# Minibinder design against a Flavobacteriaceae DUF6985 domain-containing protein

Target sequence: MKIDYSEKEDIYYSDVKFNSLEEFEKLREPKALIRIDFHTLFEKPTIEQKNALDYLVENEKGIFDKMVIGIIDRYNKEVLSKFKDYAEFLPIINEPLDLKRELSIDNIIVSDKHINGTSYIMYKGDCSWDDEHGFCAVMNKNQFIEFGFWDLHY

Starting binder: LLTAQEILEALAEQVEEWEEEERNGKKTEEGRRKRAAKRRKFLKRIRKFIDPDSPLGQVFYRVGKEHLRGPSLEVLEMYEDELLEVEDQ

Predicted structure:
């Protein structure tokens, strides 16, 4: 997969078309490409970061489907219980179509942290239940790792 | 070449400003990239005065990566003792 460098942003990145992501965003502002940023400071992307990108490109649908299931699970177990005093204002999210209406994905970040030769990746964007903080869903290969605010450190 | 104390002084002044900018800045992908680019530019200036292969350079690199993720005075404080200790080696 081609990795480019942006002098303006001082970052390595890729623009990639993901069919599942494009379909997920169809109701809002469908994007032809998703921006994938590589979390580096002074260096080129590592082999672990390249491995993560290659796995993501090759397995995109499977990873996305597992991410969606993981987000729905964490929303219902953690978000709803944390904000139960506001429950009447929180959306009902039981299946992928429900999540489509409530969450949008802006970009993916490939972390410098890794396990077993593959970096973590983070889907980041906005969600209707927390306009101020957004969301971050952390994956490693096809495993759902963590869910939190946009600024989650992985 | 900068000493560990000079690095800490430069970062402490800057990290508080970065925290404020992140707190008050637009919560958009574009805004976050712009602020991160500003942080990276500053870190690159400091790097010019550090031997990257030295123990001090190695710790500075880790500190810089943390502040690329998100600026935090608390995180900088976690590294203060380590920065000062590696210079004494």
């Amino acid at each position: 997969m081609k990795i480019d460098y942006s002098e303006k942003e001082d970052i390595y990145y890729s623009d990639v078309k993901f069919n599942s992501l494009e379909e997920f965003e169809k109701l809002r502002e469908p994007k032809a490409l998703i921006r994938i940023d590589f979390h580096t400071l002074f260096e080129k992307p590592t082999i672990e970061q390249k491995n993560a990108l290659d796995y993501l490109v090759e397995n995109e649908k499977g990873i996305f489907d597992k991410m969606v299931i993981g987000i729905i699970d964490r929303y219902n177990k953690e978000v709803l219980s944390k904000f139960k005093d506001y429950a009447e204002f929180l959306p009902i999210i039981n299946e992928p179509l429900d999540l489509k209406r409530e969450l949008s994905i802006d970009n993916i970040i490939v972390s410098d942290k890794h396990i077993n030769g593959t970096s973590y990746i983070m889907y980041k964007g906005d969600c209707s239940w927390d306009d101020e903080h957004g969301f971050c869903a952390v994956m490693n290969k096809n495993q759902f790792i963590e869910f939190g605010f946009w600024d989650l450190h992985y | 070449l900068l000493t560990a104390q000079e690095i800490l002084e430069a970062l402490a002044e800057q990290v508080e400003e970065w925290e404020e900018e992140e707190r008050n800045g637009k919560k958009t992908e574009e805004g976050r990239r712009k602020r991160a680019a500003k942080r990276r530019k500053f870190l690159k200036r400091i790097r010019k005065f550090i031997d990257p292969d030295s123990p001090l350079g190695q710790v500075f690199y880790r500190v810089g990566k943390e502040h690329l993720r998100g600026p935090s005075l608390e995180v900088l404080e976690m590294y203060e003792d380590e920065l000062l200790e590696v210079e004494d080696q």

All structures and binding outcomes here were predicted by computation, and none was measured.

## 1. p.Lys27Arg and p.Leu43Arg

Binder Lys27, in a loop, had no steady target contact, while Leu43 in helix 2 lay against target Leu41 and Phe42. With arginine at both positions, the variant scored far below the starting design and could not be placed reliably on the target. A charge facing those two hydrophobic residues was the likelier cause.

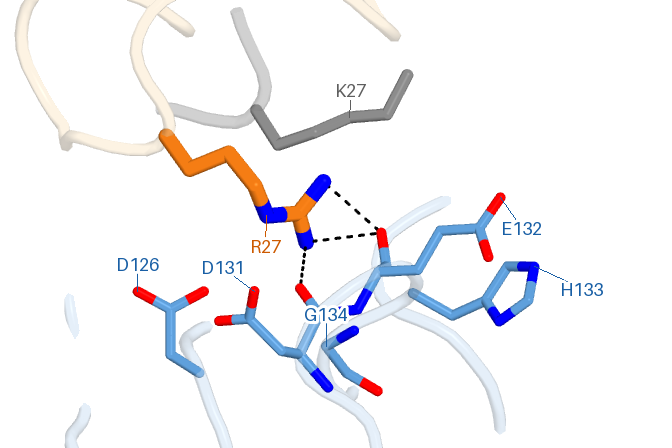
Binder p.Lys27Arg near target Asp131, Glu132 and His133, with the old side chain gray, the new one orange and target residues blue. Dashes in these pictures mark polar contacts in a single prediction; the description keeps to bonds found in a majority of the models.

## 2. p.Tyr61Lys and p.Arg69Lys

In helix 3, Tyr61 touched target Leu41 and Phe42 and hydrogen-bonded to Glu43. Arg69 touched target His39 and His153 and formed a salt bridge with Asp112, close to the like-charged Lys113. The variant scored above the starting design and became the parent sequence.

Lys61 kept the Phe42 contact and formed a salt bridge with Glu43. Lys69 retained the arginine's contacts and added a hydrogen bond from its backbone to His153, while binder Lys65 gained one to His39. These polar links may explain the gain.

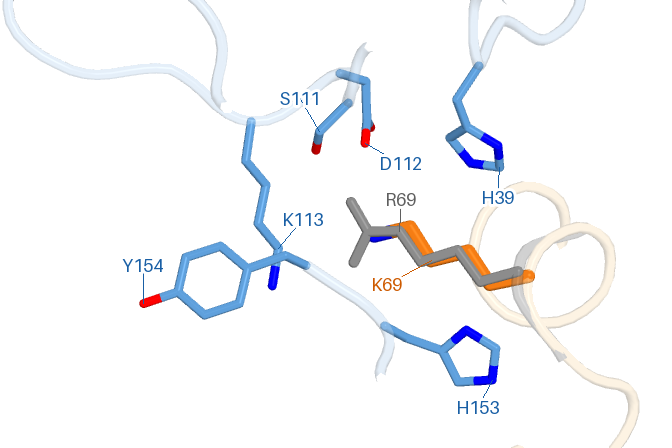
Binder p.Arg69Lys beside target His39, Asp112, Lys113 and His153.

## 3. p.Glu30Tyr and p.Lys44Leu

Glu30 made no lasting target contact, whereas Lys44 paired with target Asp10 and rested on Phe42. This variant fell far below the parent sequence, with no dependable binding pose. Leucine cannot form a salt bridge, which may have mattered, although Tyr30 could also have contributed.

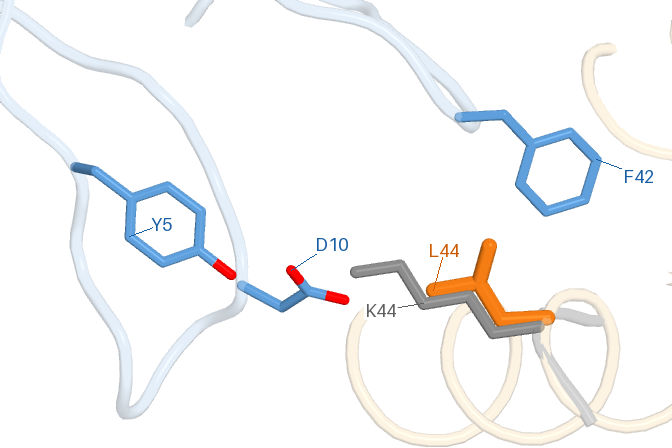
Binder p.Lys44Leu, overlaid on the parent pose, near target Tyr5, Asp10 and Phe42.

## 4. p.Lys34Phe and p.Gly64Ser

Lys34 had no regular partner on the target, and Gly64 only grazed target Leu41. The pair scored far below the parent sequence. Phe34 found no partner either, and Ser64 brushed Leu41 and Phe42. Binder Leu43 lost Leu41, and Phe60 and Lys61 lost Phe42, though Lys61 picked up Leu41. Even a small side chain at 64 may have crowded this hydrophobic patch.

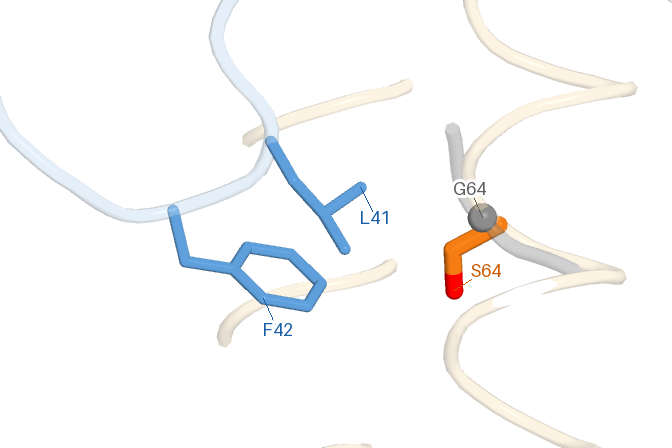
Binder p.Gly64Ser next to target Leu41 and Phe42.

## 5. p.Lys26Gly and p.His67Leu

Neither loop residue Lys26 nor helix 3 residue His67 consistently touched the target. The variant scored above the parent sequence and replaced it. The new residues also stayed clear of the target, so contacts did not explain the gain. Glycine may have eased the loop's turn, or leucine may have steadied the helix.

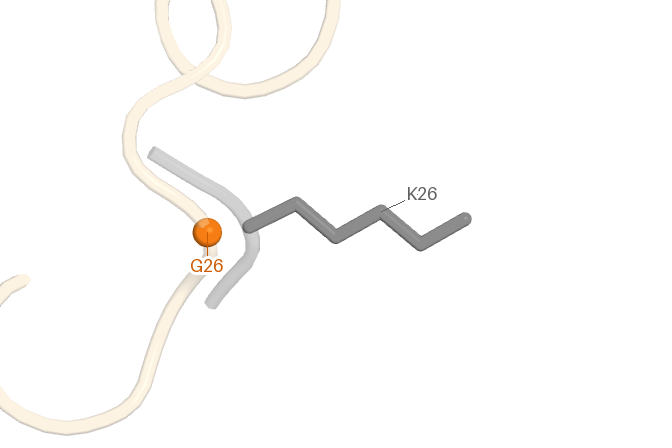
Binder p.Lys26Gly, with no target residue close enough to draw.

## 6. p.Leu8Ile and p.Leu73Glu

Leu8 in helix 1 and Leu73 in helix 4 both lacked steady target contacts. Together the mutations scored above the parent sequence and were carried forward. Neither new residue engaged the target. Binder Arg40 moved its hydrogen bond from the backbone of target Thr40 to that of Glu9, and binder Glu29 approached the like-charged Asp106. Any benefit was presumably indirect.

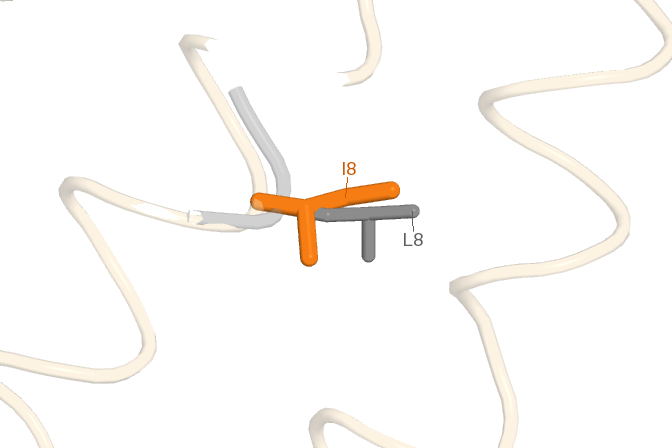
Binder p.Leu8Ile, with no target residue within drawing range.

## 7. p.Arg40Tyr and p.Arg47Val

Arg40 hydrogen-bonded to the backbone of target Glu9 and lay against Asp10 and Ile11, while Arg47 rested on target Phe42. The result was far below the parent sequence, and no convincing pose emerged. Removing two positive charges, one beside an acidic stretch of the target, probably cost helix 2 its anchoring.

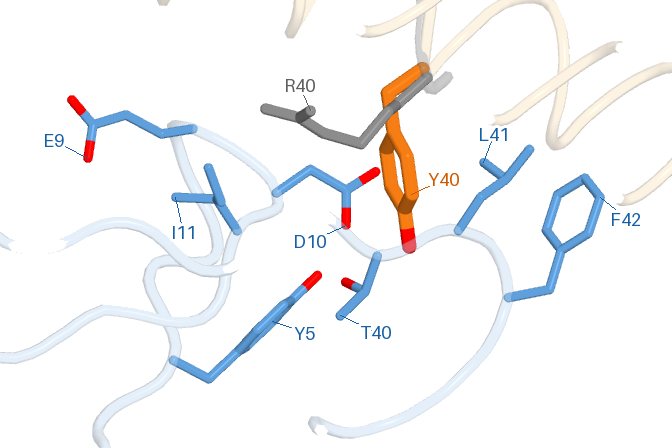
Binder p.Arg40Tyr, overlaid on the parent pose, near target Glu9, Asp10 and Ile11.

## 8. p.Ala37Phe and p.Lys44Arg

Ala37 sat against target Glu9, and Lys44 contacted target Asp10 and Phe42. This combination scored far below the parent sequence. Arg44 preserved the lysine's contacts, and Phe37 spread across target Lys8, Glu9 and Asp10. Binder Arg40 lost Ile11 and its bond to Glu9, suggesting that the bulky ring disturbed the fit along this polar stretch.

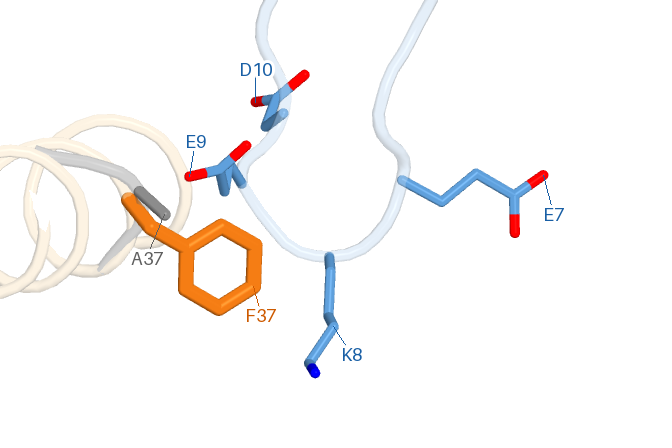
Binder p.Ala37Phe against target Glu7, Lys8, Glu9 and Asp10.

## 9. p.Glu29Arg and p.Lys69Arg

Glu29 touched target Asp106 and Asn107, hydrogen-bonding to the latter's backbone. Lys69 paired with target Asp112, lay against His39, His153 and Tyr154, and bonded to the Tyr154 backbone. The two arginines put the variant far below the parent sequence.

Arg29 bonded to the Asp106 backbone but lost Asn107 and approached target Lys31. Arg69 kept the lysine's contacts but pressed against target Lys113. Each thus met another positive charge, a plausible penalty.

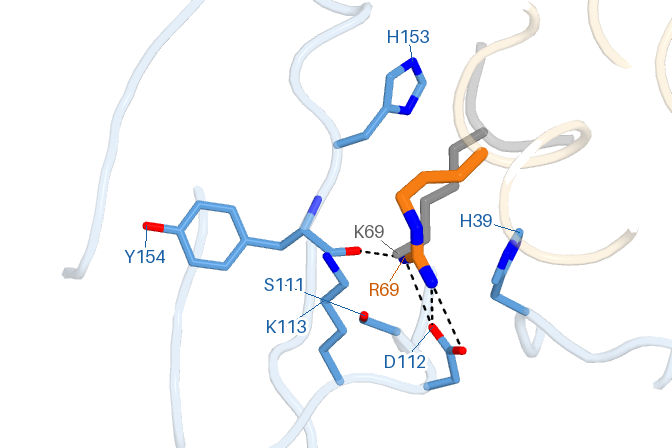
Binder p.Lys69Arg among target His39, Asp112, Lys113, His153 and Tyr154.

## 10. p.Arg32Lys and p.Lys69Asp

Arg32 lay on target Trp150, and Lys69 held the salt bridge to target Asp112. The variant scored far below the parent sequence. Lys32 still reached Trp150, but Asp69 only skimmed target His39 and His153, losing both Asp112 and Tyr154. A short, negative side chain probably suited this site poorly.

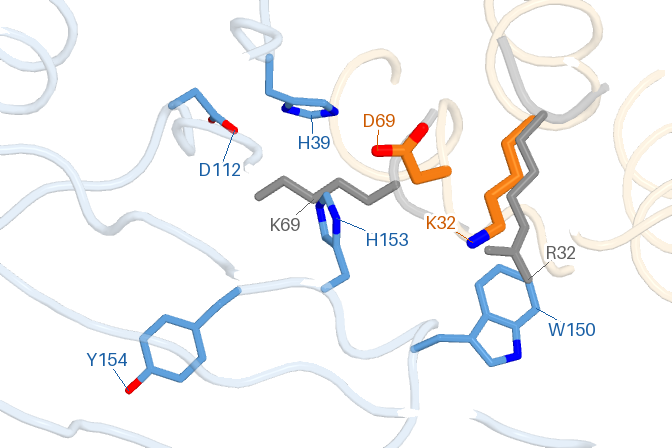
Binder p.Arg32Lys and p.Lys69Asp with target His39, Asp112, Trp150, His153 and Tyr154.

## 11. p.Arg40Tyr and p.Arg47Tyr

Arg40 contacted target Glu9, Asp10 and Ile11, and Arg47 contacted target Phe42. The double tyrosine variant ended far below the parent sequence, without a reliable pose. It shared Tyr40 with variant 7, which pointed toward position 40 without isolating it.

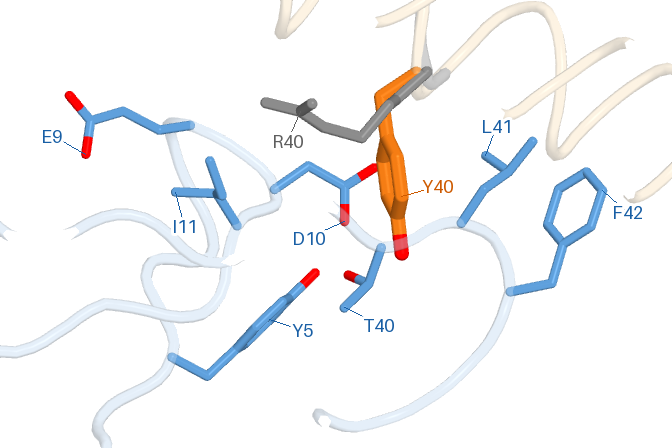
Binder p.Arg40Tyr, superimposed on the parent pose, beside target Glu9, Asp10, Ile11 and Thr40.

## 12. p.Arg32Trp and p.Leu68Lys

Arg32 touched target Trp150, and Leu68 touched target Leu41. These mutations scored far below the parent sequence. Trp32 kept Trp150 and added target His39 and His153, while Lys68 kept Leu41 and bonded to the backbone of target Thr40. Binder Lys27 rearranged, and Glu29 left Asp106. The added contacts may have been outweighed by bulk at 32 or a charge beside Leu41.

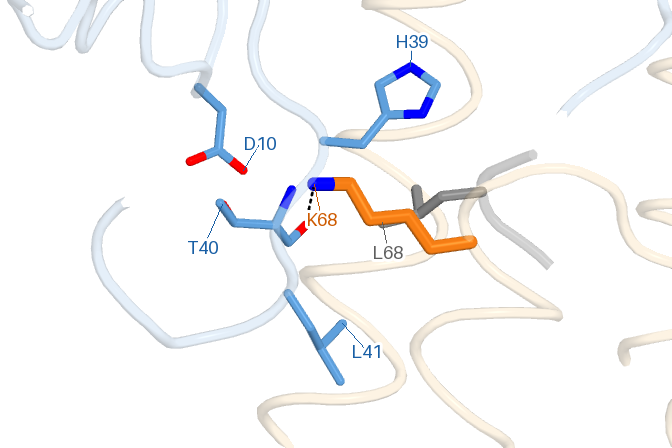
Binder p.Leu68Lys near target Asp10, His39, Thr40 and Leu41.

## 13. p.Lys61Tyr and p.Lys69Arg

Lys61 and Lys69 formed salt bridges with target Glu43 and Asp112, respectively. Restoring the starting residues scored below the parent sequence. Tyr61 regained target Leu41 but exchanged its salt bridge for a hydrogen bond, and Arg69 again pressed on target Lys113. This agreed with variant 2 in favoring the lysine pair, without showing which mattered more.

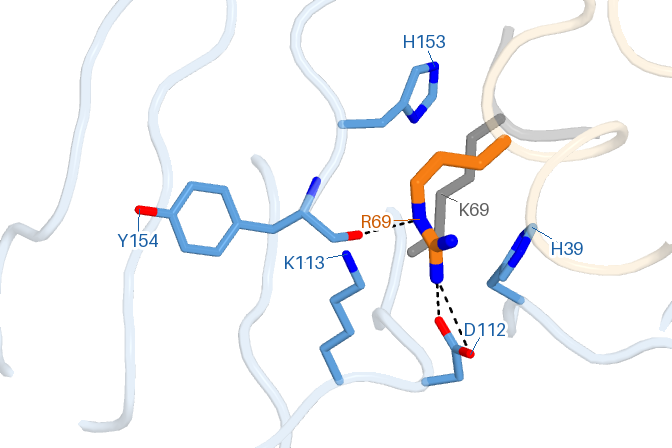
Binder p.Lys69Arg near target Asp112, Lys113, His153 and Tyr154.

## 14. p.Arg33Gln and p.Lys65Met

Arg33 paired with target Asp37 and touched Glu9 and the like-charged Arg35. Lys65 paired with target Glu43, lay on Leu41 and bonded through its backbone to His39. The variant scored far below the parent sequence. Gln33 kept only a hydrogen bond to Asp37, and Met65 settled against target Thr40, Leu41 and Asp112. Losing both salt bridges was the likely reason.

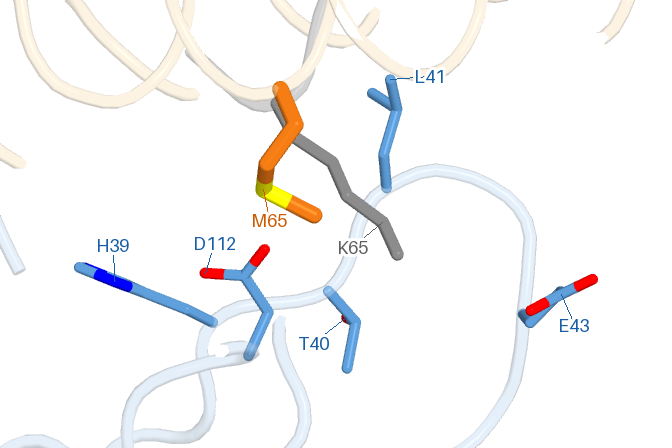
Binder p.Lys65Met among target His39, Thr40, Leu41, Glu43 and Asp112.

## 15. p.Phe60His and p.Leu68Ala

Phe60 rested on target Phe42, and Leu68 on target Leu41. The variant scored about level with the parent sequence, which was retained. His60 still met Phe42, while Ala68 hardly reached Leu41. Binder Arg40 gained a Leu41 contact, perhaps compensating. Neither large hydrophobic side chain appeared essential.

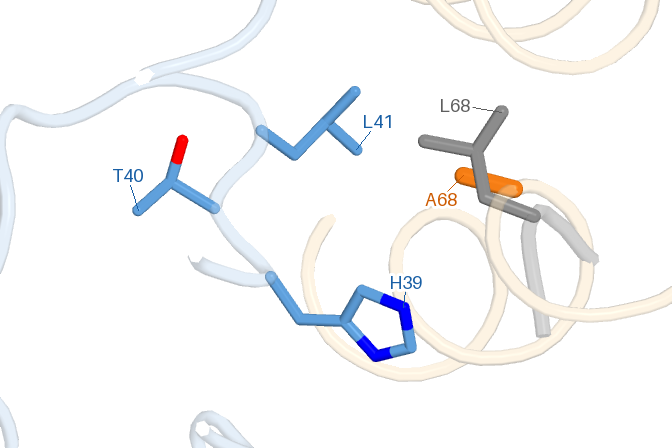
Binder p.Leu68Ala beside target His39, Thr40 and Leu41.

## 16. p.Arg32Gln and p.Leu43Pro

Arg32 contacted target Trp150, and Leu43 covered target Leu41 and Phe42. The outcome was far below the parent sequence, with the binder's placement uncertain. Proline probably distorted helix 2 while removing hydrophobic contact, though Gln32 may have shared responsibility.

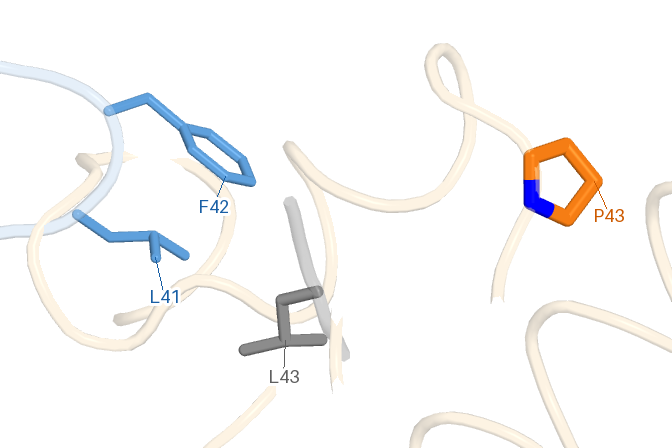
Binder p.Leu43Pro, overlaid on the parent pose, facing target Leu41 and Phe42.

## 17. p.Lys27Gln and p.Arg32Pro

Lys27 by now hydrogen-bonded to the backbone of target Glu132, and Arg32 lay on target Trp150. This variant scored far below the parent sequence. Gln27 had no steady contact. Pro32 still touched Trp150, but binder Glu29 no longer lay against target Asp106 and Asn107, consistent with proline disturbing that end of helix 2.

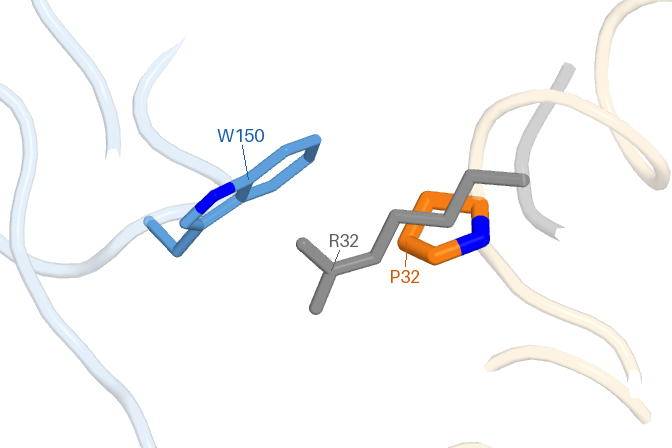
Binder p.Arg32Pro beside target Trp150.

## 18. p.Ala37Ser and p.Arg47Tyr

Ala37 touched target Glu9, and Arg47 touched target Phe42. The pair scored roughly the same as the parent sequence and was not adopted. Ser37 kept Glu9 and bonded to the backbone of target Lys8, while Tyr47 stayed on Phe42. Position 37 apparently had room for a small polar residue, and the tolerance of Tyr47 further implicated Tyr40 in variant 11.

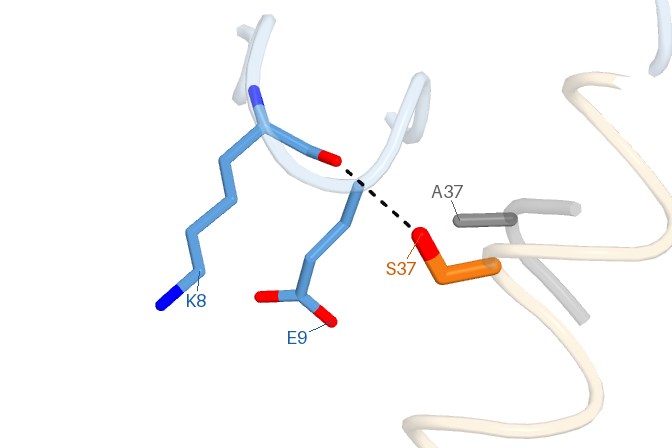
Binder p.Ala37Ser next to target Lys8 and Glu9.

## What the predictions favor

The best design came from variant 6 and scored far above the start. It carried p.Leu8Ile, p.Lys26Gly, p.Tyr61Lys, p.His67Leu, p.Arg69Lys and p.Leu73Glu, and its interface was predicted with confidence.

Final binder: LLTAQEIIEALAEQVEEWEEEERNGGKTEEGRRKRAAKRRKFLKRIRKFIDPDSPLGQVFKRVGKELLKGPSEEVLEMYEDELLEVEDQ

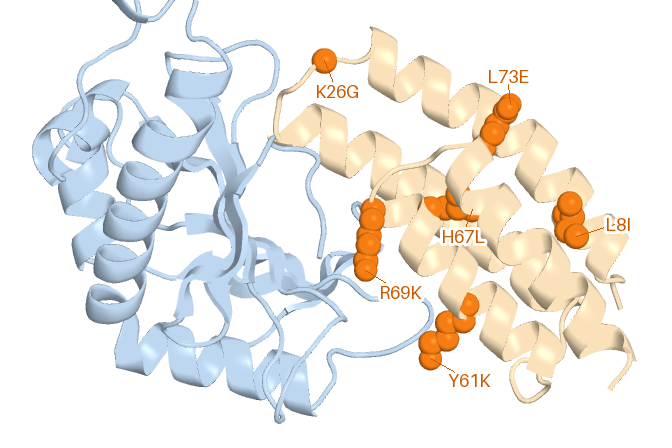
The final complex, with the target pale blue, the binder pale orange and side chains differing from the start as orange spheres.

Because mutations came in pairs, individual preferences remain inferences. The predictions favor binder helices 2 and 3 gathered around target Leu41 and Phe42, with hydrophobic Leu43 and compact Gly64 facing them. Around that patch, they favor long positive side chains: Arg33 for target Asp37, Arg40 along Glu9 to Ile11, Lys44 for Asp10, Lys61 and Lys65 for Glu43, and Lys69 for Asp112. They also favor keeping Glu29 by target Asn107, Arg32 on Trp150 and a small residue at 37.

Binder positions 47, 60 and 68 appear more tolerant, and changes away from the interface can help. The predictions argue against proline in helix 2, large rings at 37 or 40, positive charge at 29 or 43, negative charge at 69, and giving up salt bridges for extra surface contact.